# Mutations in a minibinder against Pacific oyster angiopoietin-related protein 1

The binder covers a patch of loops on angiopoietin-related protein 1 from Crassostrea gigas, where aromatic and leucine side chains lie among arginines and acidic residues. It is an 84-residue minibinder that contacts the patch through two helices.

Target: MVSRIVIFIQAVLQISSCSFGQVIQQRFDGSVDFYRNWADYKAGFGSIDSEFWLGNDNLHELTSVLGYTRLRIELQAFDGREGHIEFSFSIDDESLQYMIHVSMISGNIPDRFRLANNAPFSTLDRDNDGHNGKVCTTDHHGGWWYARDAFCTEANLNGVYFDTYILERTGIYWFGFAGTSYNTIKGVRMMLRKP

Starting binder: DKKKQIAEFKKRQAKIDKAFDKYDALYTAHTSALNALLAKDPNDQSPEAQKLRALVAKYKGKLNVVYSDMDDALDDFKAWEKSQ

Modelled complex:
């Protein structure tokens, strides 16, 4: 029997699909606040015809149950450059804090998930990052798989949207794409497909 | 003037970039040493294994320092930017 999660995912696939898979996150205008709590990241937020996060329960179902284990990330810089990268990708269920398992397959931008691999998910109200005296979600303003070491993240795709090129710790960035580090970017699309 | 602001912006961005380049090189060295260590028996007490453990610990310490330097450089950049 097809679950309610599978039916919802199939509807989203039909509306937000592109040639590279089912869209699970997109950023392009800052219309949706991504500095959200655990419940929102669990259930998903935003709208499929706007900016959105599909939801960690849905990502777990897609990756760990339904075999959608190929993640493609597409980035757009303010100067018109585009980049992409693909990963083998899955997340555990909520009882393991949606821990990410990720490994680079191909792409034309650097692997900036390298610190996140095997890290739990954190949100503004649930700090799983393990840092003493530092809260990565407070410093970076988004739900993410922050590293358990001193360095929180080299990518901040769920950060605050800035509509211009700046350097910003809370912004949307991917180290080595738009610039070396915290350089903000114009567009993000994250997509899942079967291998 | 605008010309001096652009030059100062580029100078401060270069400082952050240099700090990350140092971090990235140390990360690569740390990961290489760690992978060599993990290829050995966890209970290996040879001089080579002990050298690798010391090297891994040394690089981890250096990574924490350089991360702090990078974080400080960004804070300095943002403070300068606000003063414009």
């Amino acid at each position: 029997m097809v679950s309610r999660i599978v039916i919802f995912i199939q509807a989203v696939l039909q509306i937000s699909s592109c040639s590279f898979g089912q869209v699970i996150q997109q950023r392009f205008d800052g219309s949706v606040d991504f500095y959200r709590n655990w419940a929102d990241y669990k259930a998903g937020f935003g709208s499929i015809d706007s900016e959105f996060w599909l939801g960690n329960d849905n990502l777990h179902e897609l990756t760990s149950v339904l075999g959608y284990t190929r993640l493609r990330i597409e980035l757009q810089a303010f100067d018109g450059r585009e980049g992409h990268i693909e990963f083998s990708f899955s997340i555990d269920d909520e009882s393991l804090q949606y821990m990410i398992h990720v490994s680079m397959i191909s792409g034309n931008i650097p692997d900036r998930f390298r610190l996140a691999n095997n890290a739990p998910f954190s949100t503004l109200d649930r700090d799983n990052d393990g840092h003493n005296g530092k809260v990565c979600t407070t410093d970076h303003h988004g739900g993410w798989w922050y590293a358990r070491d001193a360095f929180c993240t080299e990518a901040n795709l769920n950060g605050v949207y800035f509509d211009t090129y700046i350097l910003e710790r809370t912004g949307i960035y991917w180290f080595g794409f738009a610039g070396t580090s915290y350089n903000t970017i114009k567009g993000v699309r994250m997509m899942l497909r079967k291998p | 003037d605008k010309k001096k602001q652009i030059a100062e912006f580029k100078k401060r961005q270069a400082k952050i970039d240099k700090a990350f380049d140092k971090y990235d090189a140390l990360y690569t060295a740390h990961t290489s040493a760690l992978n060599a260590l993990l290829a050995k028996d966890p209970n290996d007490q040879s001089p080579e294994a002990q050298k690798l453990r010391a090297l891994v610990a040394k690089y981890k310490g250096k990574l924490n320092v350089v991360y702090s330097d990078m974080d400080d450089a960004l804070d300095d950049f943002k403070a300068w930017e606000k003063s414009q």

At the start, helix 1 faces the target's Arg112, Arg114 and Thr180, helix 2 faces Arg169 and Tyr182, and both reach Phe151, Leu167 and Phe175. All structures and binding effects here are computed, not measured. Each mutant is made from, and compared with, the best design so far, called the current lead.

## K11A and L74Y

The binder's Lys11, on helix 1, has no steady target contact, while Leu74, on helix 2, rests against the target's Arg169 and Tyr182. Modelled in complex, the double mutant appears to be a stronger binder and becomes the current lead.

Tyr74 keeps both contacts and hydrogen bonds to the Arg169 backbone, while Ala11 stays off the interface. The broad ring plausibly covers this loop better, though neither mutation is tested alone.

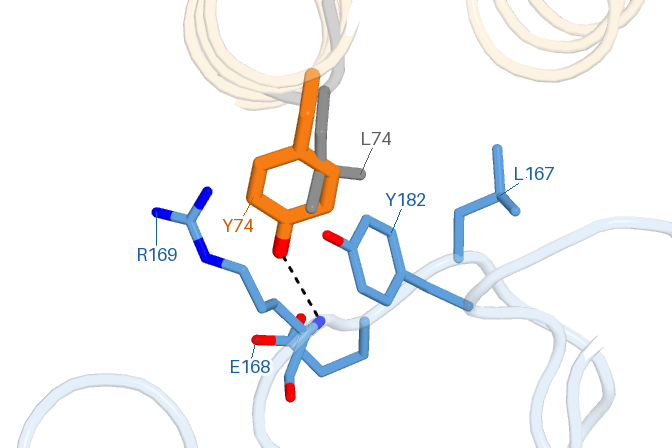
L74Y beside the target's Leu167, Glu168, Arg169 and Tyr182, with the old side chain gray, the new one orange and target residues blue. Throughout, dashed lines are the polar contacts of just the one model drawn; the text goes by what most predictions agree on, which may be fewer bonds.

## Y23M and Y67M

The binder's Tyr23 (helix 1) and Tyr67 (helix 2) both contact the target's Phe151, and Tyr67 also touches Ala150 and hydrogen bonds to its backbone and to Lys134. The pair produces much looser predicted binding than the current lead.

Both methionines still reach Phe151, and Met23 adds Phe175, but Tyr67's hydrogen bonds disappear. Flexible chains may be poor substitutes for rings here, although the blame cannot be divided.

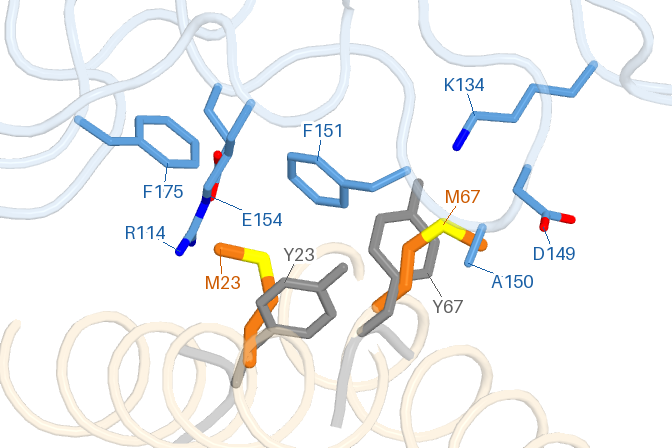
Y23M and Y67M near the target's Lys134, Ala150, Phe151 and Phe175.

## V56I

Val56, on the binder's helix 2, makes no steady contact with the target. The mutation yields a binder predicted to be about equivalent to the current lead, and is not kept. Ile56 is likewise clear of the target, so its extra methyl group adds no contact.

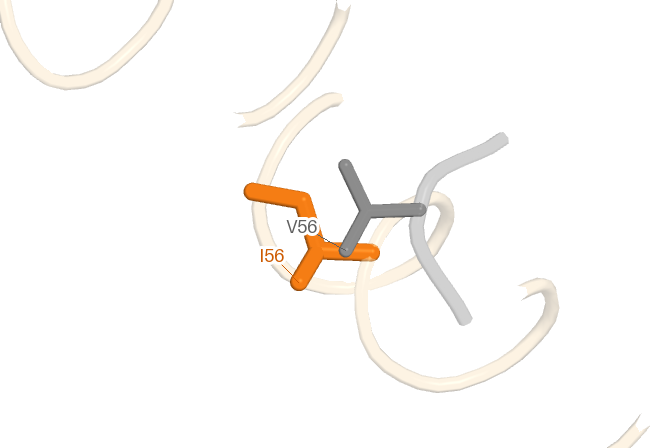
V56I, with no target residue close enough to draw.

## Y27L and F77Y

The binder's Tyr27 (helix 1) lies against the target's Arg114 and Leu115, and Phe77 (helix 2) against Leu167. The mutant shows essentially unchanged computed binding, so the current lead stays.

Leu27 keeps both partners, and Tyr77 adds a hydrogen bond to the Leu167 backbone. Either both positions are tolerant or the two effects cancel.

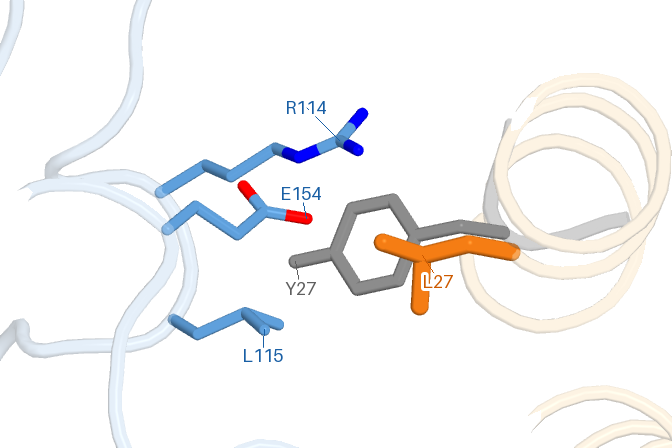
Y27L beside the target's Arg114, Leu115 and Glu154.

## D21P

Asp21, on the binder's helix 1, only grazes the target's Thr180. With proline here, the binder is expected to hold the target more loosely.

Pro21 has no steady contact. Elsewhere some contacts form, but the binder's Tyr67 loses Lys134 and Met70 loses Phe151. Proline cannot donate a backbone hydrogen bond, so it probably disturbs the helix.

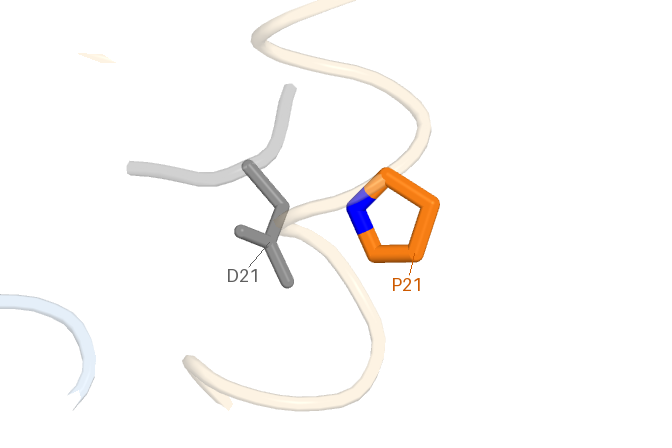
D21P, with the old binder laid onto the new pose and no target residue near enough to draw.

## Y74V

The binder's Tyr74 contacts the target's Arg169 and Tyr182 and hydrogen bonds to the Arg169 backbone. The model says valine weakens the interface.

Val74 touches Leu167 and Tyr182 but no longer reaches Arg169. A short, branched side chain probably cannot cover the loop as a ring does, and it also suits a helix less well.

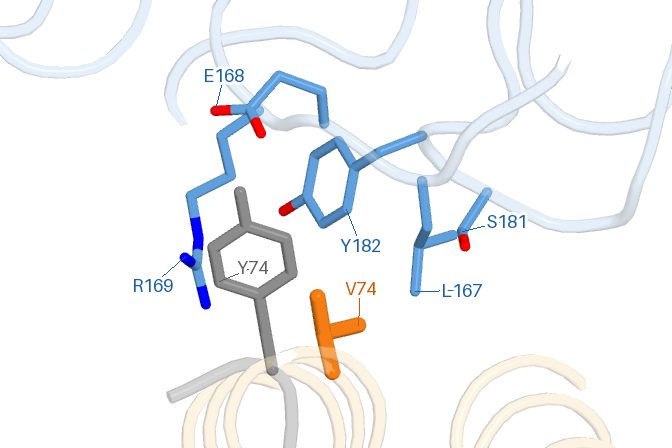
Y74V among the target's Leu167, Glu168, Arg169 and Tyr182.

## Y23F and Y74K

In the current lead, Tyr23 leans on the target's Phe151, and Tyr74 on Arg169 and Tyr182. The modelled mutant appears to be a far weaker binder.

It has no reliable placement on the target, so its contacts cannot be read. Losing a ring and putting a positive charge beside Arg169 is a plausible cause, but Y23F may contribute.

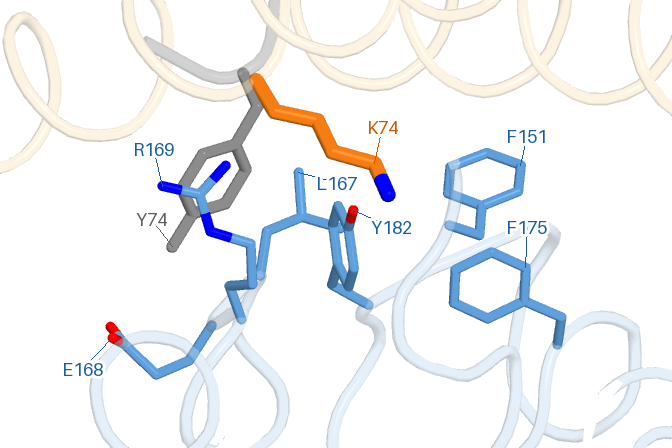
Y74K, with the mutant laid onto the earlier design's pose, near the target's Leu167, Glu168, Arg169 and Tyr182.

## A19V

Ala19, on the binder's helix 1, has no steady target contact. Valine produces tighter predicted binding, and the mutant becomes the current lead.

Val19 does not engage the target either. Its neighbor Phe20 trades the target's Arg112, Glu154 and Thr180 for Ser181 and Tyr182, and the binder's Asp17 gains a hydrogen bond to Thr180. That bond also appears in unsuccessful mutants, so the gain may instead reflect how helix 1 is seated.

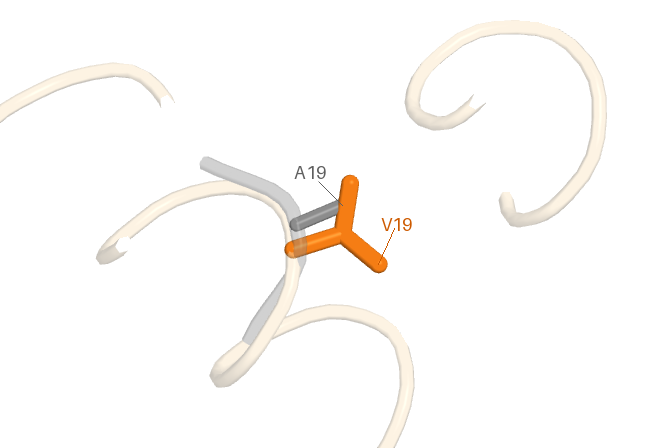
A19V, with no target residue in drawing range.

## D24W and Y74F

The binder's Asp24 (helix 1) forms salt bridges with the target's Arg112 and Arg114, close to the like-charged Glu154. Tyr74 now spans Leu167, Glu168, Arg169 and Tyr182 and keeps its backbone hydrogen bond. Together the mutations yield a much looser binder in the prediction.

Trp24 lies against Arg112 and Phe175 but forms no salt bridges, while Phe74 keeps its packing without the hydrogen bond. The lost charge pairing looks the likelier cause, though this mutant cannot separate the two.

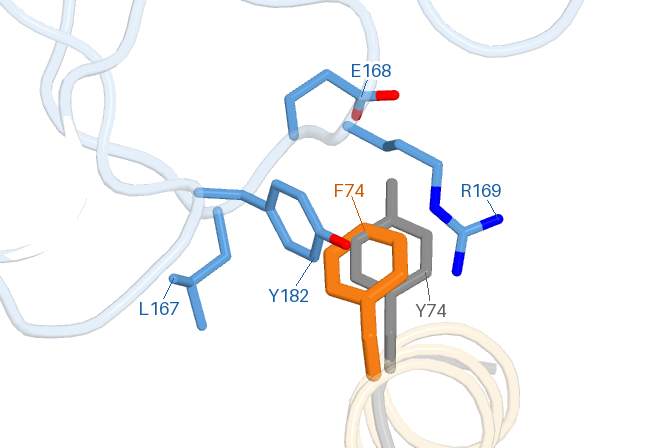
Y74F against the target's Leu167, Glu168, Arg169 and Tyr182.

## D21E

The binder's Asp21 brushes the target's Thr180. The glutamate mutant shows about the same computed binding and is set aside. Glu21 makes equally faint contact, as might be expected of a conservative swap at the rim.

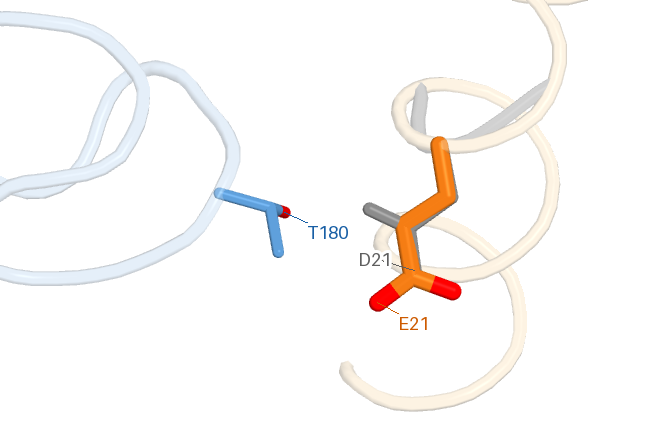
D21E beside the target's Thr180.

## K78W

Lys78, on the binder's helix 2, forms a salt bridge with the target's Glu168 and a hydrogen bond to the Leu167 backbone. The mutant is predicted to bind more loosely.

Trp78 merely rests on Glu168, and the binder's Tyr74 loses touch with Leu167. An uncharged ring seems a poor replacement for an amine that serves both a carboxylate and a backbone carbonyl.

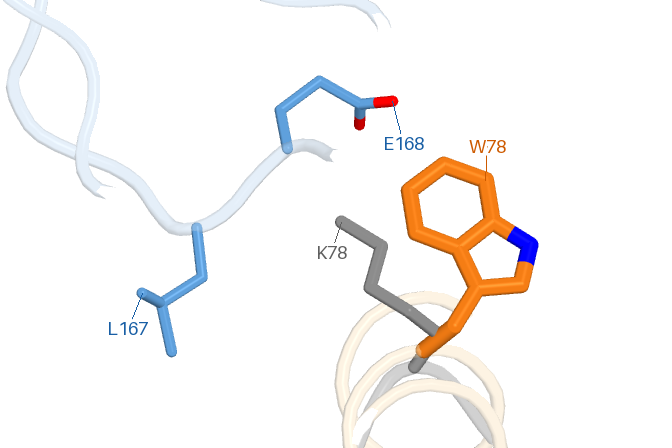
K78W beside the target's Leu167 and Glu168.

## I16Y and K78I

The binder's Ile16 (helix 1) lightly touches the target's Leu167, Thr180 and Ser181, while Lys78 holds Glu168 and the Leu167 backbone. The model says the pair greatly weakens the interface.

No dependable pose emerges. Isoleucine cannot make Lys78's polar bonds, and Tyr16 may crowd the nearby loops, but their separate effects are unknown.

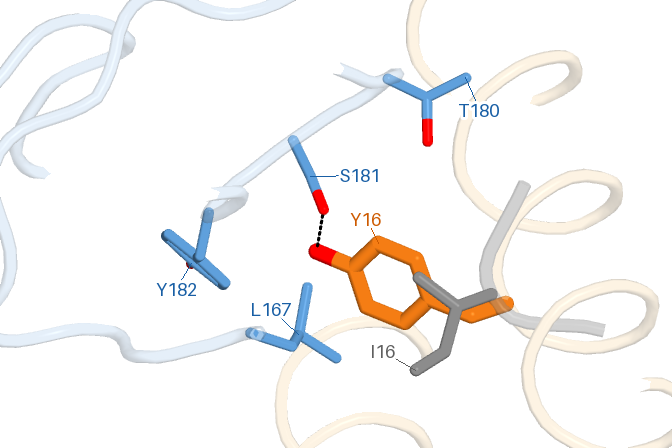
I16Y near the target's Leu167, Thr180, Ser181 and Tyr182.

## V56I with Val19 present

Val56 still has no steady target contact in the current lead, which now carries A19V. This time the modelled mutant appears to be a stronger binder, and it becomes the current lead.

Ile56 stays off the interface, but the pose shifts. The binder's Phe20 returns from Ser181 and Tyr182 to Arg112 and Thr180, Thr28 gains a hydrogen bond to Arg114, and Tyr23 loses one to Glu154. The effect is presumably indirect and, given the earlier neutral result, may depend on Val19.

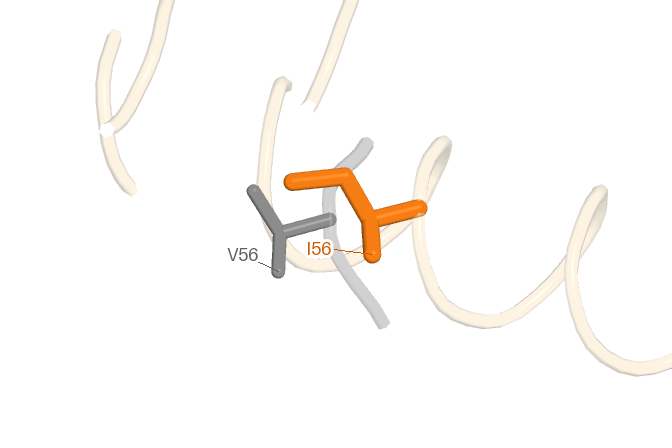
V56I, with the old binder laid onto the new pose and no target residue close enough to draw.

## Y67L

The binder's Tyr67 now sits against the target's Leu115, Phe151 and Glu154 and hydrogen bonds to Glu154. Leucine produces looser predicted binding than the current lead.

Leu67 keeps Phe151 and picks up Phe175, but gives up Leu115 and Glu154, and the binder's Phe20 loses Phe175 and Thr180. As with methionine, a purely nonpolar chain seems unable to replace tyrosine's ring and hydroxyl.

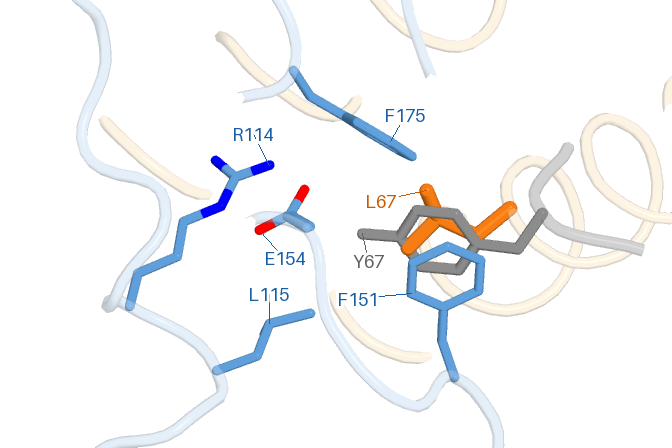
Y67L among the target's Leu115, Phe151, Glu154 and Phe175.

## D21E with Ile56 present

Asp21 again makes only glancing contact with the target's Thr180. The mutation yields a binder computed to match the current lead, and is not adopted. Glu21 now hydrogen bonds to Thr180, but an exposed bond competes with water and probably adds little.

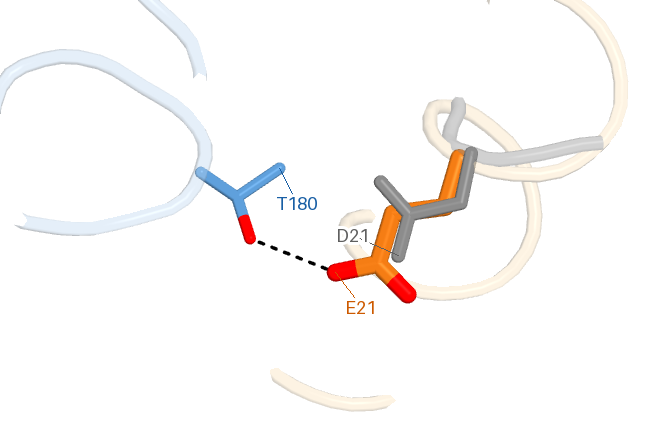
D21E next to the target's Thr180.

## Y74F

The binder's Tyr74 covers the target's Leu167, Glu168, Arg169 and Tyr182, hydrogen bonding to Glu168 and the Arg169 backbone. The mutant shows roughly unchanged predicted binding, and the current lead keeps tyrosine.

Phe74 retains the packing and loses both hydrogen bonds, suggesting that the ring matters more than the hydroxyl. This also points to D24W as the costly half of the earlier pair, although the background differs.

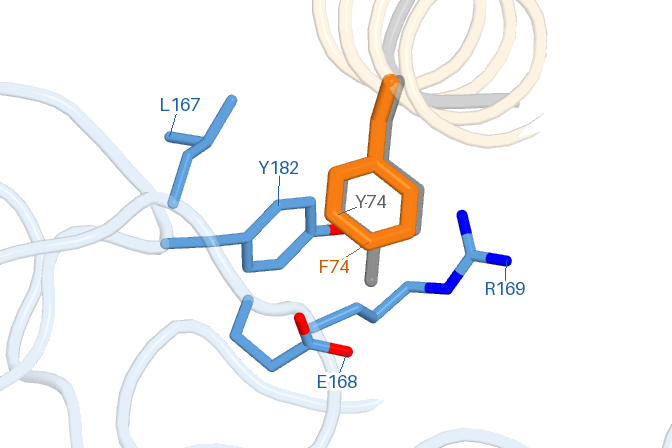
Y74F with the target's Leu167, Glu168, Arg169 and Tyr182.

## L63E and Y67L

Leu63, on the binder's helix 2, skims the target's Arg114, while Tyr67 engages Leu115, Phe151 and Glu154. The mutant is predicted to bind far more loosely.

Glu63 forms a salt bridge with Arg114 but sits near Glu154, and Leu67 again reaches only Phe151 and Phe175. The binder's Thr28 and Lys78 also lose their hydrogen bonds. The drop exceeds that of Y67L alone, so L63E seems to add harm, perhaps through repulsion from Glu154.

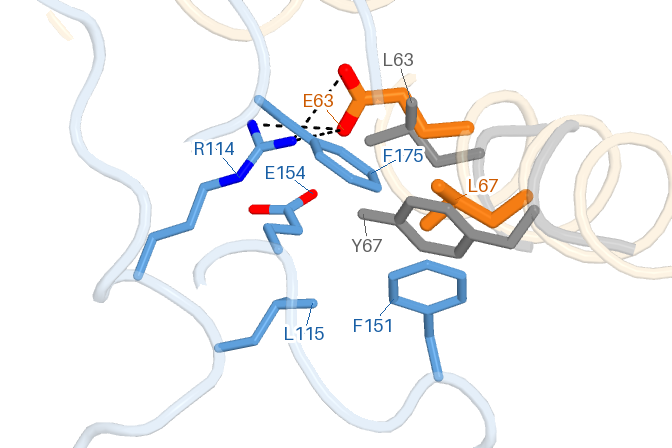
L63E and Y67L near the target's Arg114, Leu115, Phe151, Glu154 and Phe175.

## The final design and what the target wants

The best design carries K11A, A19V, V56I and L74Y. It has a confidently modelled interface and is predicted to bind far better than the starting binder.

Final binder: DKKKQIAEFKARQAKIDKVFDKYDALYTAHTSALNALLAKDPNDQSPEAQKLRALIAKYKGKLNVVYSDMDDAYDDFKAWEKSQ

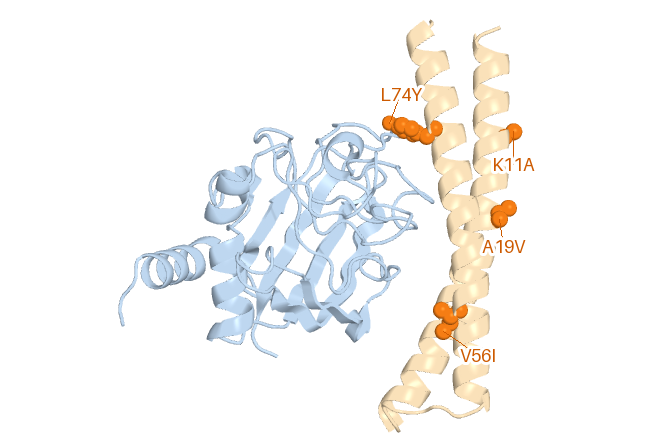
The final complex, with the target pale blue, the binder pale orange and side chains that differ from the start as orange spheres.

The predictions favor aromatic rings flanked by matched charges. Binder position 74 wants tyrosine or phenylalanine across the target's Leu167, Glu168, Arg169 and Tyr182, and position 67 favors tyrosine against Leu115, Phe151 and Glu154. Lys78 suits Glu168 and the Leu167 backbone, and Asp24 appears important opposite Arg112 and Arg114.

The binder's Phe20 and Met70 cover the target's Phe175, Lys60 pairs with Asp149, and Asp71 and Asp75 pair with Arg169, though none of these is tested by mutation. Away from the interface, slightly larger hydrophobic residues are favored, with valine at 19 and, in its presence, isoleucine at 56.

The predictions argue against proline at 21, valine at 74, leucine at 67, an acid at 63 (tested only alongside Leu67), and hydrophobic replacements for the charges at 24 and 78. An extra hydrogen bond or salt bridge does not by itself ensure better predicted binding.